The surface this nanobody covered on YhbY, a ribosome assembly RNA-binding protein from Bacillota, was made of two helical stretches and the loops near them. It mixed alanines and leucines, which suit hydrophobic partners, with polar side chains able to form hydrogen bonds. All structures and binding effects described here were predicted by computer, and none was measured in an experiment.

The target sequence: MTSKQRAKLRSLAMKTEPIYQIGKGGVSAAMLEGLSAALEKRELIKITVLRTCEQKASQIIEALARQLNAEPVTAVGNKIVLYRRSANENIEHIEF

The starting nanobody: QVQLQESGGGLVQPGGSLRLSCAASGFTFSLIPMNWVRQAPGEGREWVSSIGHNGDRKYYADSVKGRFTIARDNVKNTLYLLMDSLKSDDTAVYYCARGVRLFGIMPEEKFSWGQGTQVTVSS

Backbone model:
């Protein structure tokens, strides 16, 4: 992913509402499935890391990106953003 | 209800081969990374291999690299482990598992695990 592509994704992320929260319990298999489904539908997702979570947003984004085969876009404050191109041909893909 | 059912284990001589299968239902198999994990008698569980949701990324523990091959069929909702050049150290119950919790020491978590299939390698 180029710096230009990453900058575009960060700009889009500013307009994106968080759709999931990660707290004390961490990330379960069910949450991972939900995050993967959201990536297939939206390609770009924002997640809130609650103060009850012991891990830092920077650590969580790396772990999730690996598990989800996704790009870590940004981790600022208590928000993380992931990108993954969807295999679903019936959605409007993010263009670079 | 999530169900994972392993099969294909058995008794085999050193140097032999086995193909393990894991039938999955109760979740969207194609959205989730899958793993093989094994447990030898009296030992903790050892991660063996992982495969990404669409099969494009495959990972192996150093102890099995070059001998084991992980694969998935997202049409049949089935995970596979092709095991070649088997050694006595590969003797274990083999489990398939949905993703692993990411953070720290976990309480004993159920599961995302099947019942397992026994692989025994002995001369």
């Amino acid at each position: 992913m180029t710096s230009k592509q990453r900058a575009k994704l960060r700009s889009l992320a500013m307009k994106t509402e968080p759709i999931y929260q990660i707290g004390k319990g961490g990330v379960s298999a069910a949450m991972l499935e939900g995050l993967s489904a959201a990536l297939e539908k939206r390609e770009l997702i924002k997640i809130t890391v609650l103060r009850t979570c012991e891990q830092k947003a920077s650590q969580i984004i790396e772990a999730l990106a690996r598990q989800l085969n996704a790009e870590p876009v940004t981790a600022v404050g208590n928000k993380i953003v992931l990108y993954r191109r969807s295999a679903n041909e019936n959605i409007e893909h993010i263009e670079f | 209800q999530v169900q994972l059912q392993e099969s294909g284990g058995g008794l085999v001589q050193p140097g032999g081969s086995l193909r393990l299968s894991c039938a999955a239902s109760g979740f969207t198999f194609s959205l989730i990374p899958m793993n093989w994990v094994r447990q030898a008698p009296g030992e903790g569980r050892e991660w063996v291999s992982s495969i990404g949701h669409n099969g494009d990324r495959k990972y192996y523990a150093d102890s099995v690299k070059g001998r084991f091959t992980i694969a998935r069929d997202n049409v049949k909702n089935t995970l596979y482990l092709l095991m070649d050049s088997l050694k006595s150290d590969d003797t274990a119950v083999y489990y398939c598992a949905r993703g692993v919790r990411l953070f720290g020491i976990m309480p004993e978590e159920k599961f995302s695990w099947g019942q397992g299939t026994q692989v025994t390698v002995s001369s």

Residues are numbered sequentially along each chain, without an antibody numbering scheme. At the start, the binder's CDR1 loop lay along the target helix spanning A29 to A37, CDR2 sat by target N69 and R84, and CDR3 reached across to target V27, A63 and Q67. Each round applied one or more swaps to the best design so far and was judged against it.

Round 1 made the CDR1 swap L31→V, which ranked far worse. The leucine had rested against target E33, S36 and A37, with its backbone hydrogen-bonded to S36. With valine, the binder could not be placed reliably. A shorter side chain that branches beside the backbone may have fitted this helix face poorly.

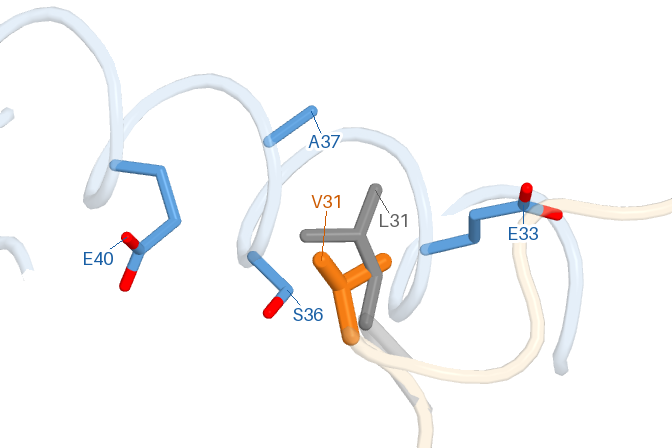
L31→V beside target E33, S36, A37 and E40, with the old side chain gray, the new one orange and target residues blue. The close-ups each come from a single predicted structure, whose polar contacts are dashed; the description keeps to bonds found in a majority of the models.

In round 2, D56→W/R101→E ranked far worse. Binder D56 in CDR2 had only grazed target N69, and R101 in CDR3 had no lasting partner. The variant had no dependable docked position, a result those sparse contacts did not explain.

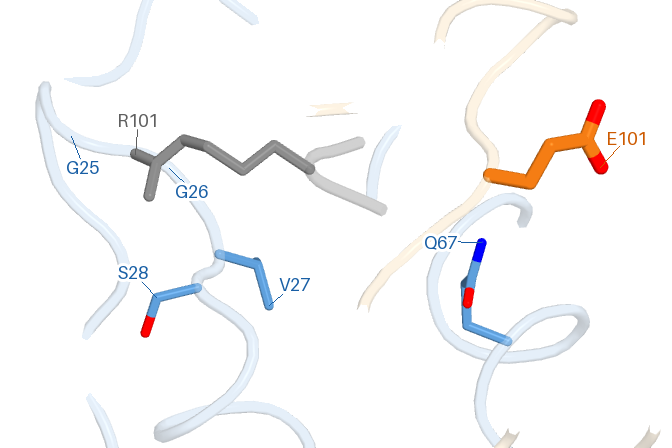
R101→E with target G25, G26, V27, S28 and Q67.

P33→G/R101→L/L102→I came in round 3 and also ranked far worse, leaving the binder's placement uncertain. Binder P33 had touched target L32, while L102 had nestled against target V27, A63 and Q67. A looser CDR1 or a reshaped CDR3 contact could have been responsible.

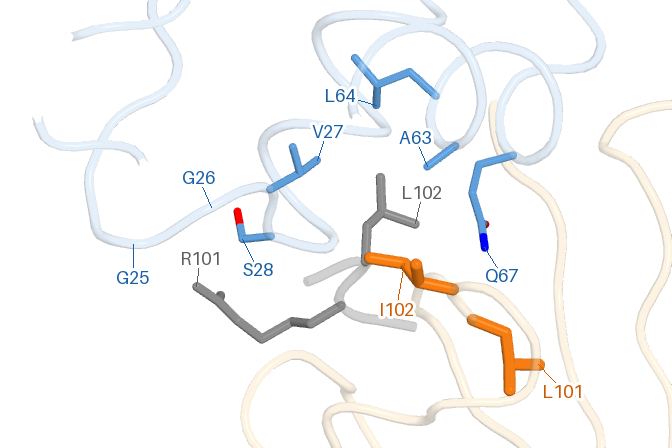
L102→I and R101→L near target V27, A63, L64 and Q67.

Round 4 tried G52→T in CDR2, and the design ranked far better. Glycine had made no consistent contact, whereas threonine leaned on target N69, and nearby binder N54 gained a hydrogen bond to the same residue. A small side chain probably filled a gap and helped align the loop. The swap was carried forward.

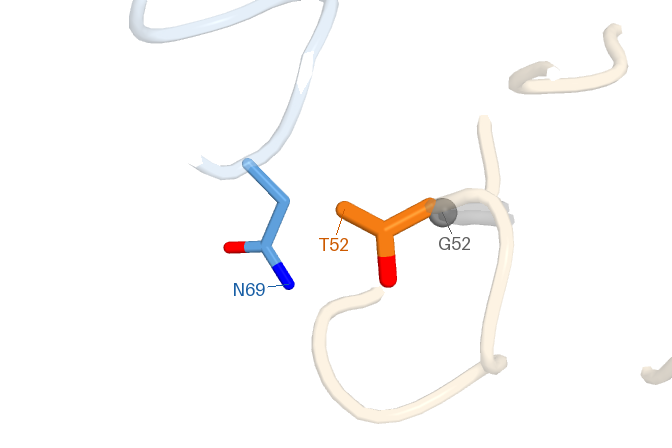
G52→T next to target N69.

The CDR3 pair G99→Q/K110→N ranked better in round 5 and was kept. Where glycine had merely brushed target A29, glutamine reached target L32 and Q67 and hydrogen-bonded to the latter. Binder V100 also gained a backbone-to-backbone hydrogen bond with target A29, although the bond from binder N54 to target N69 and the salt bridge from binder R98 to target E33 dropped out. Position 110 stayed off the interface, making Q99 the likelier contributor, though it was not tested alone.

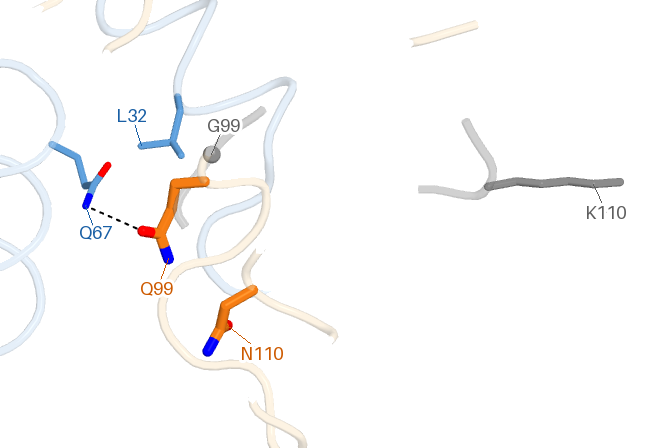
G99→Q and K110→N, shown with target L32 and Q67.

Round 6 combined L31→V/D56→F/F103→L and ranked far worse, with no trustworthy model of the complex. Binder D56 had by then been hydrogen-bonding to target N69, which a phenylalanine side chain cannot do, and F103 had covered target Q55, I60 and A63. Since L31→V had been damaging alone, the cost of the other swaps was unclear.

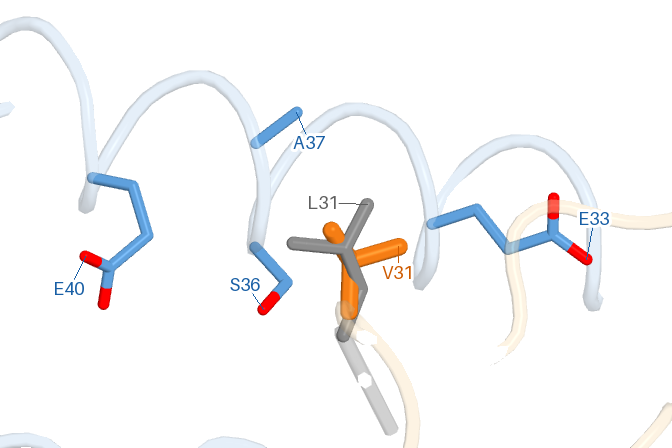
L31→V alongside target E33, S36, A37 and E40.

With I32→L/P33→M/I105→S, round 7 ranked better and supplied the new best design so far. Binder L32 kept the isoleucine's contact with target E33 and added one with the target's own L32. Methionine lay against target Q67 as proline had, and position 105 had no regular contact before or after. The leucine-to-leucine packing was a plausible source of the gain, but the swaps were not separated.

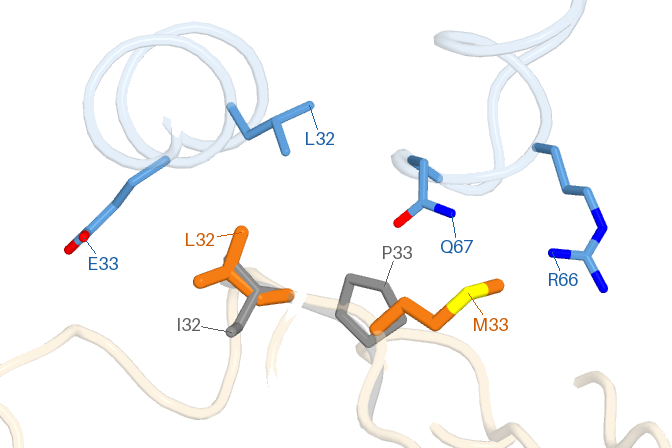
I32→L and P33→M with target L32, E33, R66 and Q67.

In round 8, L31→G/L32→I ranked worse. Glycine preserved the backbone hydrogen bond to target S36 but had no side chain to lay over S36 and A37. Isoleucine lost target L32 and only skimmed E33. Together, the swaps appeared to thin CDR1's coverage of the helix.

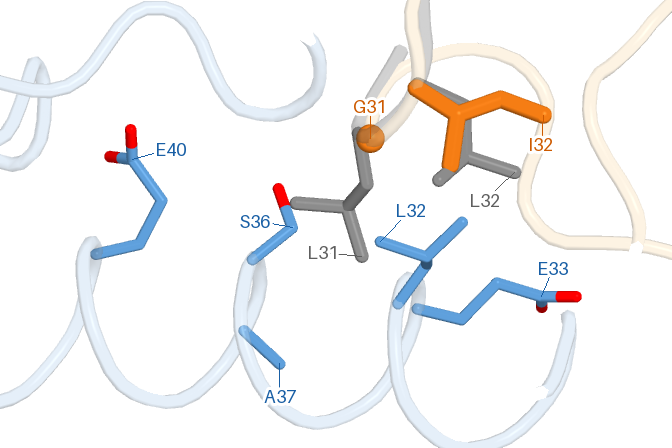
L31→G and L32→I facing target L32, E33, S36, A37 and E40.

Round 9 introduced F27→K/L32→R/Q99→G and ranked far worse. No convincing binding arrangement emerged. Binder F27 had scarcely met target E33, but binder L32 and Q99 had both pressed against target L32. Putting a charge beside that hydrophobic residue while removing glutamine's hydrogen bond to target Q67 may have undermined the middle of the interface.

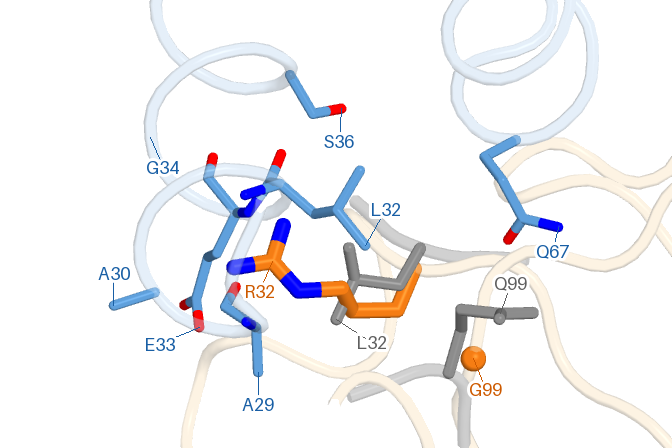
L32→R and Q99→G near target A29, L32, E33, S36 and Q67.

The design with R98→T/L102→G ranked worse in round 10. Position 98 remained at the fringe of target A29. Binder L102, however, had paired its backbone with target V27 and fitted against V27, A63 and L64, and glycine held none of these contacts. The binder shifted, bringing its M106 onto target V27 and pulling Q99 off target Q67, which suggested that the leucine had anchored CDR3.

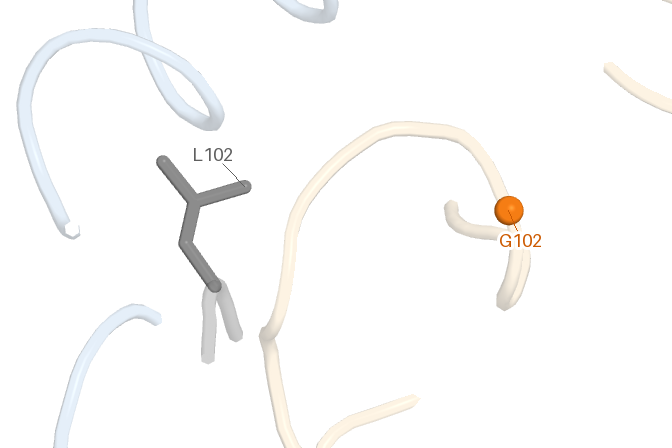
L102→G, with no target residue near enough to be drawn.

Round 11, M33→L/Y59→H, ranked about the same and was not adopted. Leucine took over methionine's contact with target Q67, and histidine gave up only a faint touch on target R66. Binder position 33 seemed to accept either hydrophobic side chain.

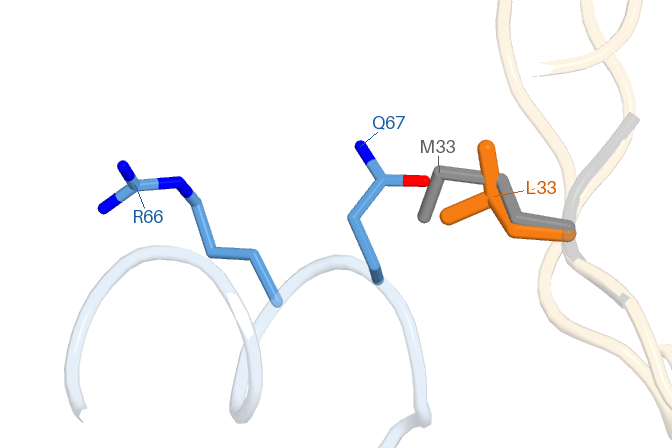
M33→L beside target R66 and Q67.

L31→I, alone in round 12, ranked worse. Isoleucine retained the backbone hydrogen bond to target S36 and lay against E33, S36 and A37, but neighboring binder L32 lost its contact with target E33. Isoleucine has the same atoms as leucine and branches early like valine, so shape apparently mattered as well as hydrophobicity.

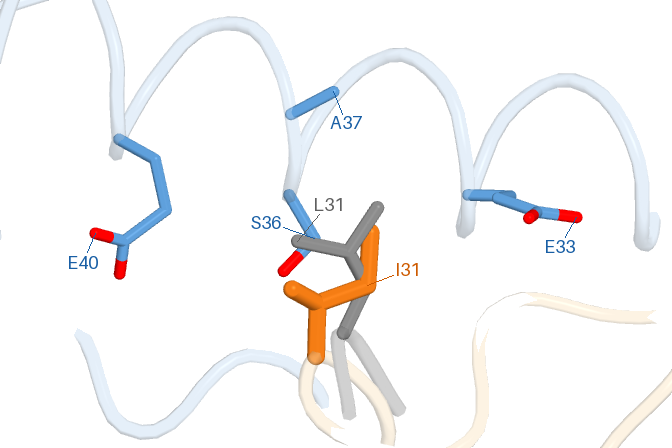
L31→I with target E33, S36, A37 and E40.

Round 13 paired L31→Q/D56→Y, and the result ranked far worse. Glutamine added hydrogen bonds to target S36 and the backbone of A37. Meanwhile, tyrosine lost the aspartate's bond to target N69, and binder T28 stopped packing against target E33. New hydrogen bonds need not bring a net gain, since polar groups must give up water to form them, though either swap could have caused this drop.

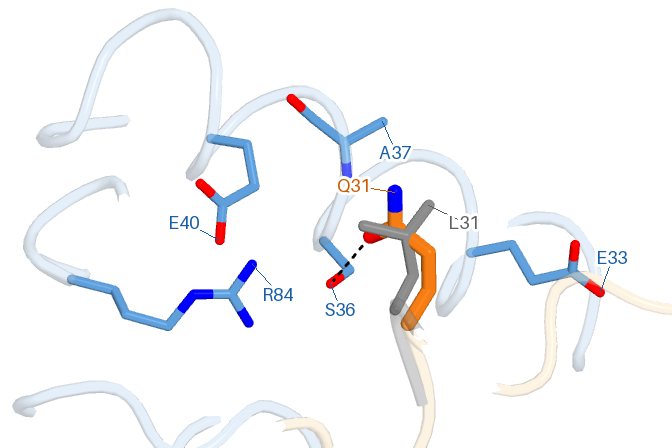
L31→Q among target E33, S36, A37, E40 and R84.

In round 14, L32→Y/F103→I ranked far worse and yielded no reliable placement. Binder L32 had sat against target L32 and E33, where tyrosine may have been too bulky. The F103 ring had spanned target Q55, Q59, I60 and A63, a patch that isoleucine might have struggled to cover.

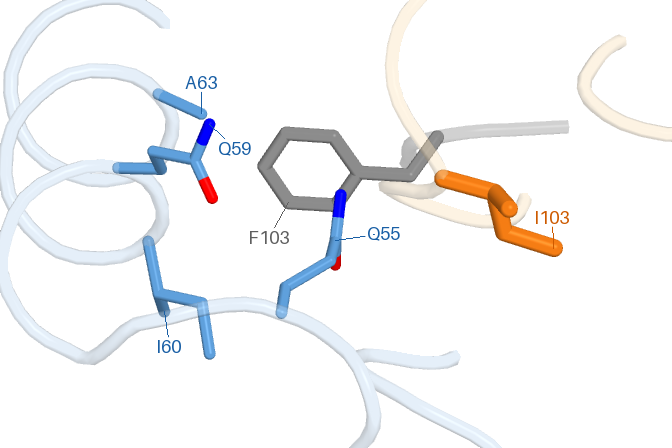
F103→I by target Q55, Q59, I60 and A63.

L31→N/R101→A/L102→V ranked far worse in round 15. Asparagine held on to target S36 but not A37. Valine still touched target V27 but lost the backbone bond to it, along with the contacts to A63 and L64. Position 101 stayed marginal, so replacing the two leucines was the more probable cause.

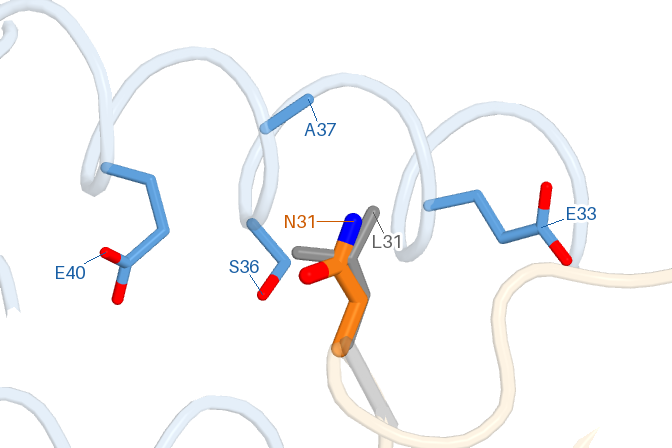
L31→N near target E33, S36, A37 and E40.

Round 16 brought L31→T/G104→F, which ranked far worse. Threonine, another early-branching residue, kept target S36 but missed A37, and binder T28 lost its packing and hydrogen bonds with target E33. The new phenylalanine found no stable partner, although binder F103 picked up target V27. The lost contacts pointed toward a disturbed CDR1.

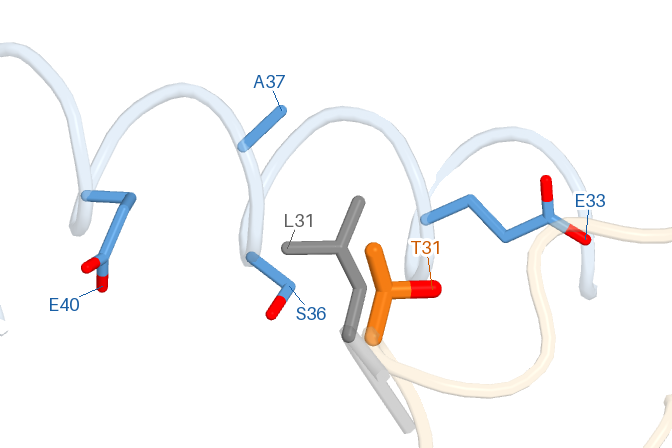
L31→T opposite target E33, S36, A37 and E40.

In round 17, H53→Q/R98→F/Q99→Y ranked far worse. Binder H53 had rested on target N69 and R84, where glutamine made only glancing contacts. Tyrosine still met target Q67 but lacked Q99's hydrogen bond and its contact with target L32, while position 98 remained peripheral. The losses in either loop could have mattered.

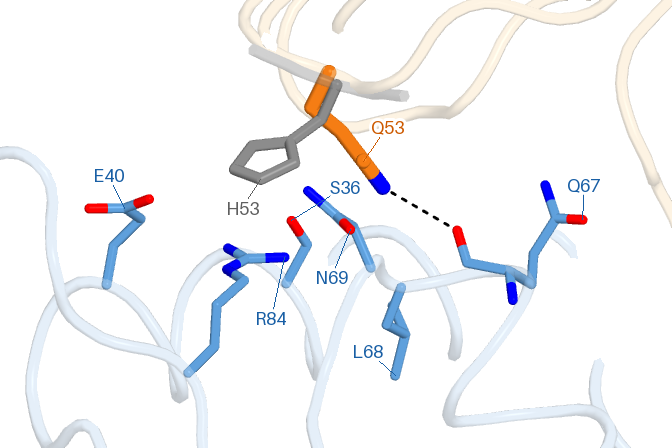
H53→Q with target S36, E40, Q67, L68, N69 and R84.

The best design overall was the one from round 7. It carried I32→L/P33→M/G52→T/G99→Q/I105→S/K110→N, ranked far better than the start, and had a confidently predicted interface.

Its sequence: QVQLQESGGGLVQPGGSLRLSCAASGFTFSLLMMNWVRQAPGEGREWVSSITHNGDRKYYADSVKGRFTIARDNVKNTLYLLMDSLKSDDTAVYYCARQVRLFGSMPEENFSWGQGTQVTVSS

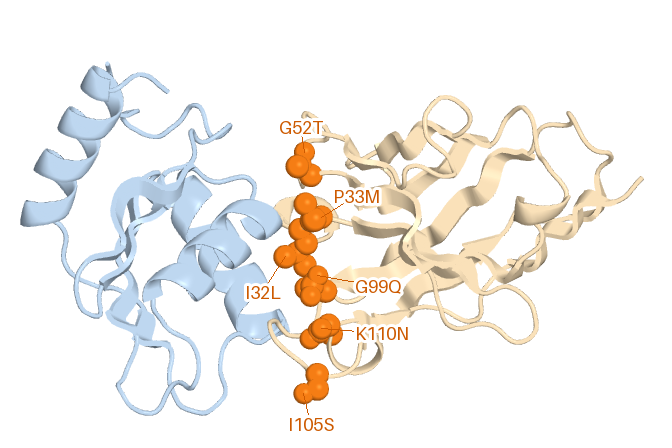
The whole final complex, with the target pale blue, the binder pale orange and side chains that differ from the start as orange spheres.

For this target, the predictions favored well-shaped hydrophobic side chains on the helices, with polar partners for target E33, Q67 and N69. In CDR1, that meant T28 hydrogen-bonding to target E33, leucine at 31 over target S36 and A37, leucine at 32 against target L32, and methionine or leucine at 33. In CDR2, threonine at 52 gave the clearest single gain, joining H53, N54 and D56 around target N69. In CDR3, the preferred design had glutamine at 99 bonded to target Q67, the backbones of V100 and L102 paired with target A29 and V27, and the L102 and F103 side chains covering the patch around target A63.

The predictions argued most directly against valine or isoleucine at binder position 31. With less certainty, because the swaps came in groups, they also disfavored glycine or polar residues at 31, arginine or tyrosine at 32, aromatic rings at 56, replacing Q99, and shrinking L102 or F103.